# Substitutions in a minibinder against an HTH-like domain-containing protein

The target is an HTH-like domain-containing protein from Alphaproteobacteria.

Target sequence: MTTDQLAQILKGRYANAGRGLTVTSVHLFGIEFAEALKGHPLKEICAHANVPVSYHTEIHKGMKLSPFVTLKP

Starting binder: SAAEAVDRLEEAARLAGELLGGVSPEVTERIRRMKRAVEEGEEDELDEAEVRDLMEIMGDLYDVLKKAKKEAEAASS

Predicted complex (target, then binder):
């Protein structure tokens, strides 16, 4: 997946997150897309998604958790 | 205590099964080994660093999933 494709997914999830769920949506994005996110500039993904750039750390937190779970198909 | 730690790990694992596909087989086995040691009074044989790392990972996972579940339930009528 391209950096822009990942950013558009994050943008949609962040924008559609309920009140108080914005950071949670970023964590879940990192968990779900951890493999696709490898090697991509997380700060640029945040910028293109219109998500605060500091939330690149929240994406990374989700990516760190991904190896310890399995996802539903 | 080690028993309390096992309870927390199992709660996080149940939540991962509810909201995701569960915890990985590696995590399942690590919890099982820890639970067995507690049940058999062999907590001294547990690797403290391994236990600490597992607790940190699963605590972080629990926090994310607990919030996601609570808010998903609030969105349901």
């Amino acid at each position: 997946m391209t950096t822009d494709q990942l950013a558009q997914i994050l943008k949609g999830r962040y924008a559609n997150a309920g009140r108080g769920l914005t950071v949670t949506s970023v964590h879940l994005f990192g968990i779900e897309f951890a493999e696709a996110l490898k090697g991509h500039p997380l700060k640029e993904i945040c910028a293109h998604a219109n998500v605060p750039v500091s939330y690149h750390t929240e994406i990374h937190k989700g990516m760190k958790l991904s190896p310890f779970v399995t996802l539903k198909p | 205590s080690a028993a309390e730690a096992v309870d927390r790990l199992e709660e996080a694992a149940r939540l991962a099964g509810e909201l995701l596909g569960g915890v990985s087989p590696e995590v399942t086995e690590r919890i099982r080994r820890m639970k067995r040691a507690v049940e058999e009074g062999e907590e001294d044989e547990l690797d403290e660093a391994e236990v600490r790392d597992l607790m940190e990972i699963m605590g972080d996972l629990y926090d994310v999933l607990k919030k996601a579940k609570k808010e998903a339930e609030a969105a349901s009528s």

Every structure and outcome here is a computer prediction, with nothing measured in a lab.

## E4D + V64N

The binder's E4 has no lasting target contact, while its V64, in helix 3, rests against target H27 and L28. Which is predicted to bind more tightly, this variant or the starting design?

Result: The starting design, by far, so it remains the running best. The variant has no reliable pose. Polar asparagine probably suits valine's snug site poorly, though E4D may contribute.

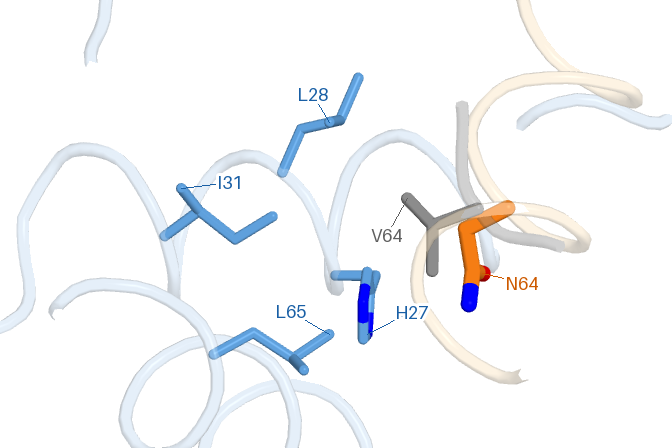
V64N beside target H27, L28, I31 and L65, with the old side chain gray, the new one orange and target residues blue. Dashes in these pictures mark polar contacts in a single prediction; some don't hold up in repeat predictions, and the text doesn't count them.

## E18W + E71R

Binder E18 hydrogen-bonds through its backbone to target K72, and binder E71 lies against target L21. Is this variant expected to bind worse?

Result: Yes, worse. W18 keeps the backbone bond, but R71 only grazes target G20, L21, V23 and T24. A long, positive side chain may fit less well there.

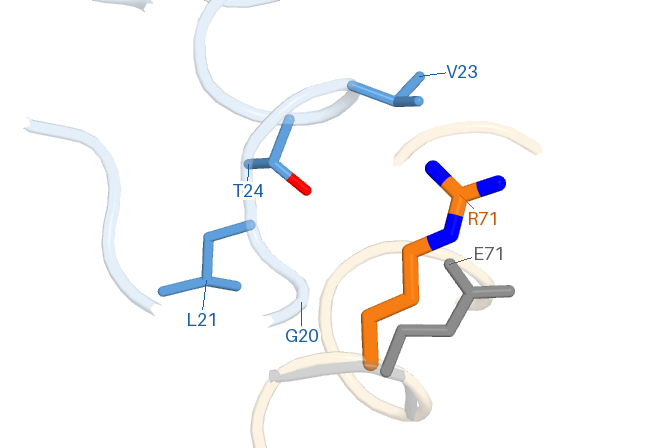
E71R near target G20, L21, V23 and T24, with the old binder superimposed on the new pose.

## E18K + L20V

Binder E18 makes its backbone bond to target K72, and the nearby loop residue L20 touches target V69. Do these substitutions damage the modelled interface?

Result: Yes, binding likely suffers. V20 meets target V69 and L71, but K18 merely brushes K72. Repulsion between the lysines could matter, as could the shorter valine.

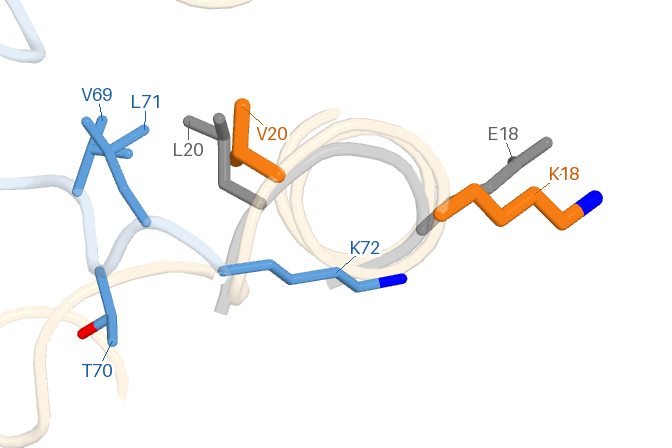
L20V and E18K beside target V69, T70, L71 and K72.

## L61H + A68S

In helix 3, binder L61 nestles against target L65 and V69, while A68 skims target T24 and L28. Does the model favor this variant or the running best?

Result: The running best, by a wide margin. No dependable pose emerges. Both substitutions add polarity, which is probably costly beside greasy target side chains.

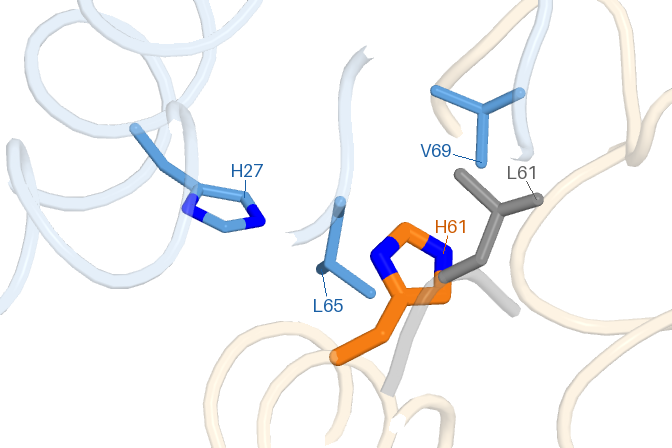
L61H near target H27, L65 and V69.

## G17S + E71D

Binder G17 makes no consistent target contact, and E71 leans on target L21. Will predicted binding weaken?

Result: No, it is about equal, and the running best stays. S17 has no lasting contact either, and D71 still meets L21. A shorter acid seems tolerable here.

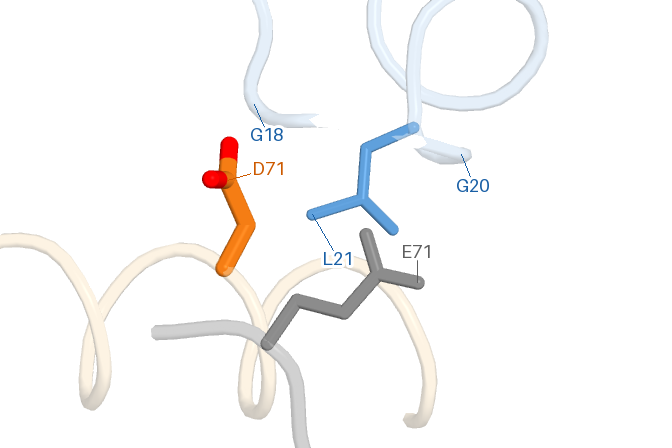
E71D near target G18, G20 and L21.

## E18S + L61A

These substitutions shrink binder E18, backbone-bonded to target K72, and binder L61, seated against target L65 and V69. Is the computed interface harmed?

Result: Yes, severely, with no trustworthy pose left. Alanine probably leaves a gap where leucine sat, although E18S may share the blame.

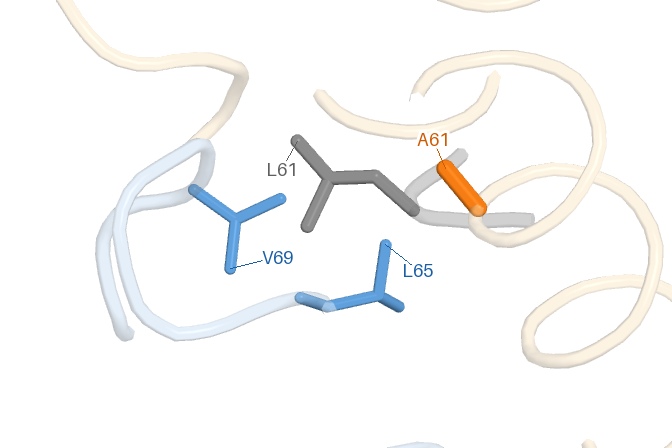
L61A beside target L65 and V69.

## L61F + K67Y

Aromatic rings replace binder L61, which contacts target L65 and V69, and binder K67, which lightly touches target G20 and T24. Which should bind more tightly in the model, the variant or the running best?

Result: The running best, by far. The variant finds no convincing pose. Phenylalanine is hydrophobic like leucine, so its shape may be the problem, unless the tyrosine is responsible.

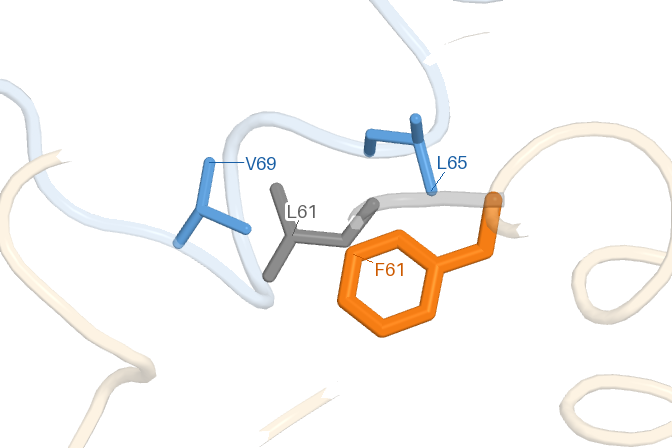
L61F beside target L65 and V69.

## L19F + R30N

Binder L19, in helix 1, brushes target K72, and binder R30, in helix 2, brushes target F68. Is binding predicted to decline?

Result: Yes, it declines. F19 still grazes K72, while N30 has no steady contact. Such marginal contacts do not readily explain the loss.

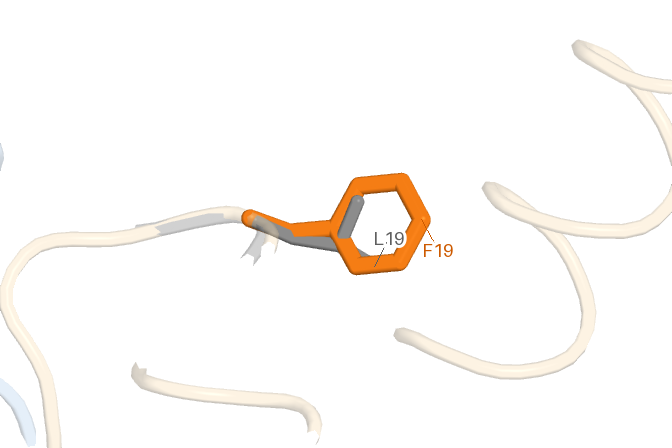
L19F with the old binder superimposed on the new pose and no target residue near enough to draw.

## G17A + L61K

Binder G17 has no regular target partner, whereas L61 sits against target L65 and V69. Does this pair hurt the modelled interface?

Result: Yes, badly, and no reliable pose remains. Burying a charge is probably costly. Every L61 replacement so far comes with another substitution, but their shared outcome suggests that leucine fits especially well.

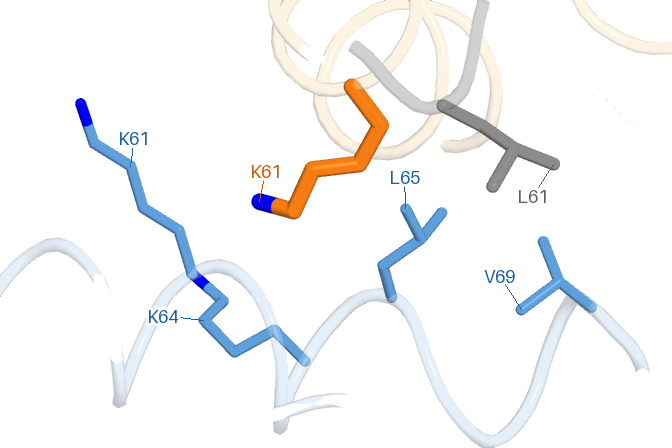
L61K near target K61, K64, L65 and V69.

## V27T + I57F

Binder V27, in helix 2, and I57, in helix 3, both press against target F68. Is tighter binding predicted for the variant or the running best?

Result: The variant, which becomes the running best. T27 hydrogen-bonds to the backbone of F68, and F57 spans target L65, F68 and V69.

The pose shifts: binder E56 and D60 form salt bridges with target K64, and binder L20 reaches target I31. Binder S24 loses its packing against F68, and binder L61 leaves V69. The hydroxyl, the larger ring or the shift could each help.

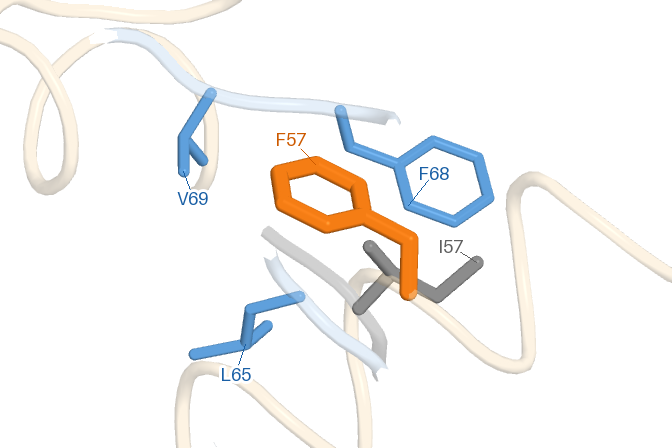
I57F beside target L65, F68 and V69.

## L20F + D63E

Binder L20 now touches target I31 and V69, while binder D63 lies against target K61 in a salt bridge. Is this variant expected to bind worse?

Result: No, about equally, so neither substitution is kept. F20 adds contact with target L28 and L65, and E63 retains the bridge. Binder K67 meets target H27, but binder E56 loses its bridge to target K64. The gains and losses may cancel.

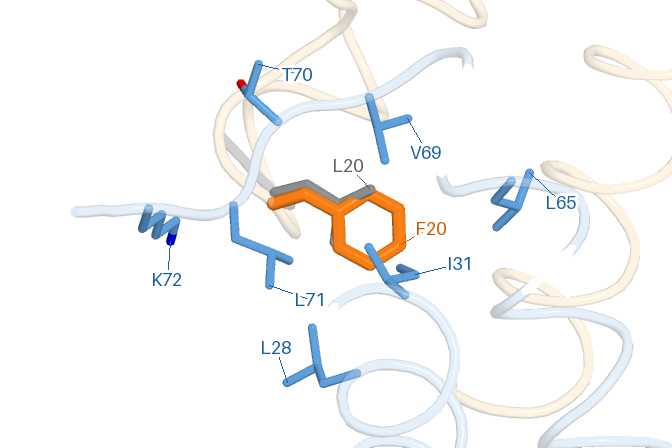
L20F among target L28, I31, L65, V69, T70, L71 and K72.

## S24K + D60E

Binder loop residue S24 shares a backbone hydrogen bond with target F68. Binder D60 forms a salt bridge with target K64 and touches L65. Does lengthening both damage the predicted interface?

Result: No, binding likely benefits, and this becomes the running best. K24 keeps the backbone bond, lies along target P67, F68 and V69, and hydrogen-bonds to the backbone of S66. E60 keeps its contacts and also nestles against K64.

Longer side chains plausibly cover more surface, outweighing losses that include a bond from binder G22 to target T70 and the E56 bridge.

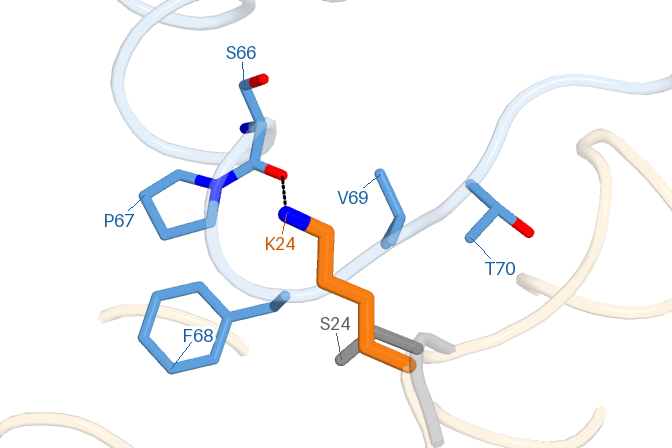
S24K beside target S66, P67, F68, V69 and T70.

## F57I + A74E

Binder F57 covers target L65, F68 and V69, while binder A74 has no stable target contact. Which has the stronger predicted binding, the variant or the running best?

Result: The running best. I57 touches target K64, L65 and F68, and E74 finds no steady partner. Binder L61 regains V69, and binder A68 and E71 engage target T24. However, binder L20 leaves target I31, and hydrogen bonds from binder G21 to T70 and K24 to S66 disappear. These mixed changes leave the cause unclear.

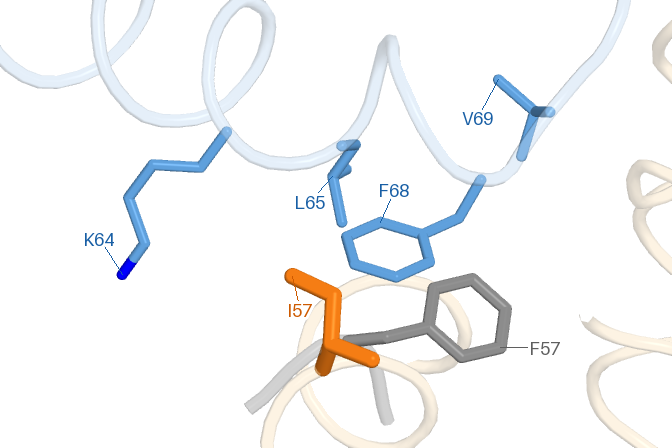
F57I beside target K64, L65, F68 and V69.

## L20F + F57A

Binder L20 contacts target I31 and V69, and binder F57 rests on target L65, F68 and V69. Will modelled binding get worse?

Result: Yes, far worse, with no credible pose. Since L20F is tolerated alongside D63E, the likelier cause is that alanine leaves the hydrophobic patch uncovered.

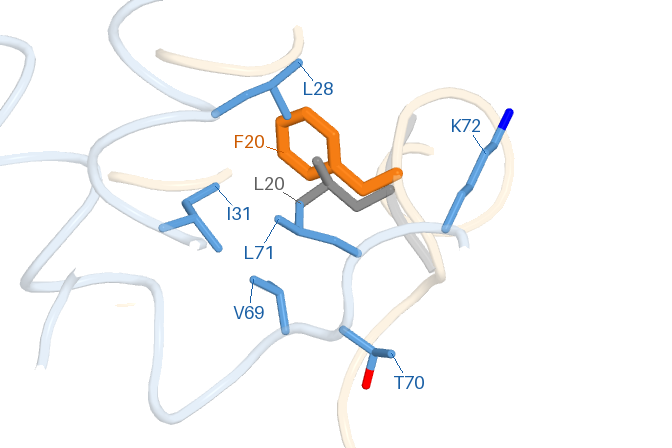
L20F near target L28, I31, V69, T70, L71 and K72.

## F57L + E60Y

Binder F57 spans target L65, F68 and V69. Binder E60 lies against target L65 and K64, pairing with the lysine's charge. Do these substitutions impair the computed interface?

Result: Yes, binding likely suffers greatly. L57 holds only F68. Y60 touches target K61, K64 and L65 but cannot form a salt bridge, and binder D63 sits near the like-charged target E58. Reduced packing and poorer charge pairing may both contribute.

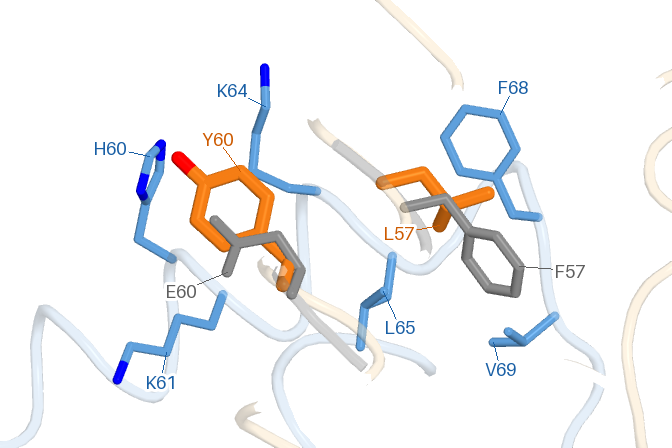
E60Y and F57L near target H60, K61, K64, L65, F68 and V69.

## F57I + K67V

Binder F57 covers target L65, F68 and V69. Binder K67 lies against target E58 but also near the positive target K61. Which is predicted to bind more tightly, the variant or the running best?

Result: The variant, and it becomes the running best. I57 meets target K64, L65 and F68, V67 tucks against target V23 and H27, and binder E60 reaches target K61.

Most other gains and losses echo F57I + A74E. That design fares worse, so K67V probably helps here, trading repulsion for hydrophobic contact, though neither substitution is tested alone.

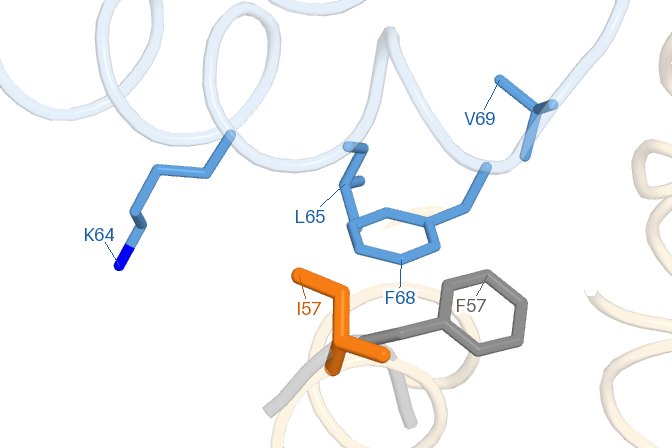
F57I next to target K64, L65, F68 and V69.

## What the predictions favor

The overall best design carries S24K + V27T + D60E + K67V, with position 57 back to isoleucine. Its modelled interface is confident, and its predicted binding is far better than the starting design's.

Final binder: SAAEAVDRLEEAARLAGELLGGVKPETTERIRRMKRAVEEGEEDELDEAEVRDLMEIMGELYDVLKVAKKEAEAASS

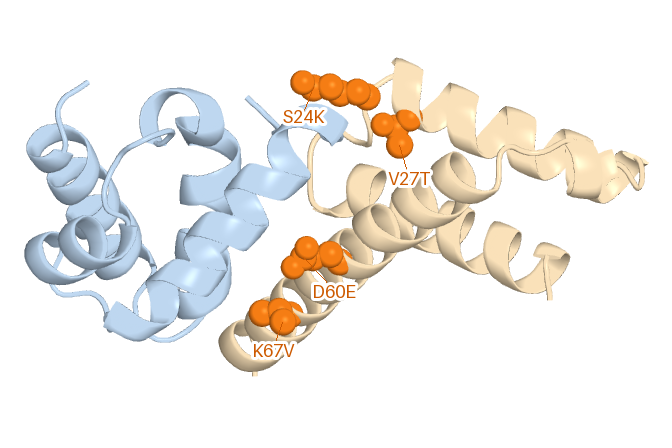
The final complex, with the target pale blue, the binder pale orange and side chains that differ from the start as orange spheres.

The predictions favor covering target L65, F68 and V69 with leucine at binder position 61 and isoleucine or phenylalanine at 57. Valines at binder 64 and 67 suit the surface around target H27. Glutamate at binder 60 pairs with target K64, and an acid at 71 fits near target L21, with the final glutamate hydrogen-bonding to target T22, V23 and T24.

Binder E18, G21, G22 and K24 use their backbones to hold target K72, T70 and F68. A long side chain at binder 24 adds packing, as does leucine or phenylalanine at 20.

Although substitutions are only tested in pairs, the predictions argue against replacing binder L61, shrinking 57 to alanine, making 64 polar, removing the charge at 60, or placing positive charges at 18 and 71.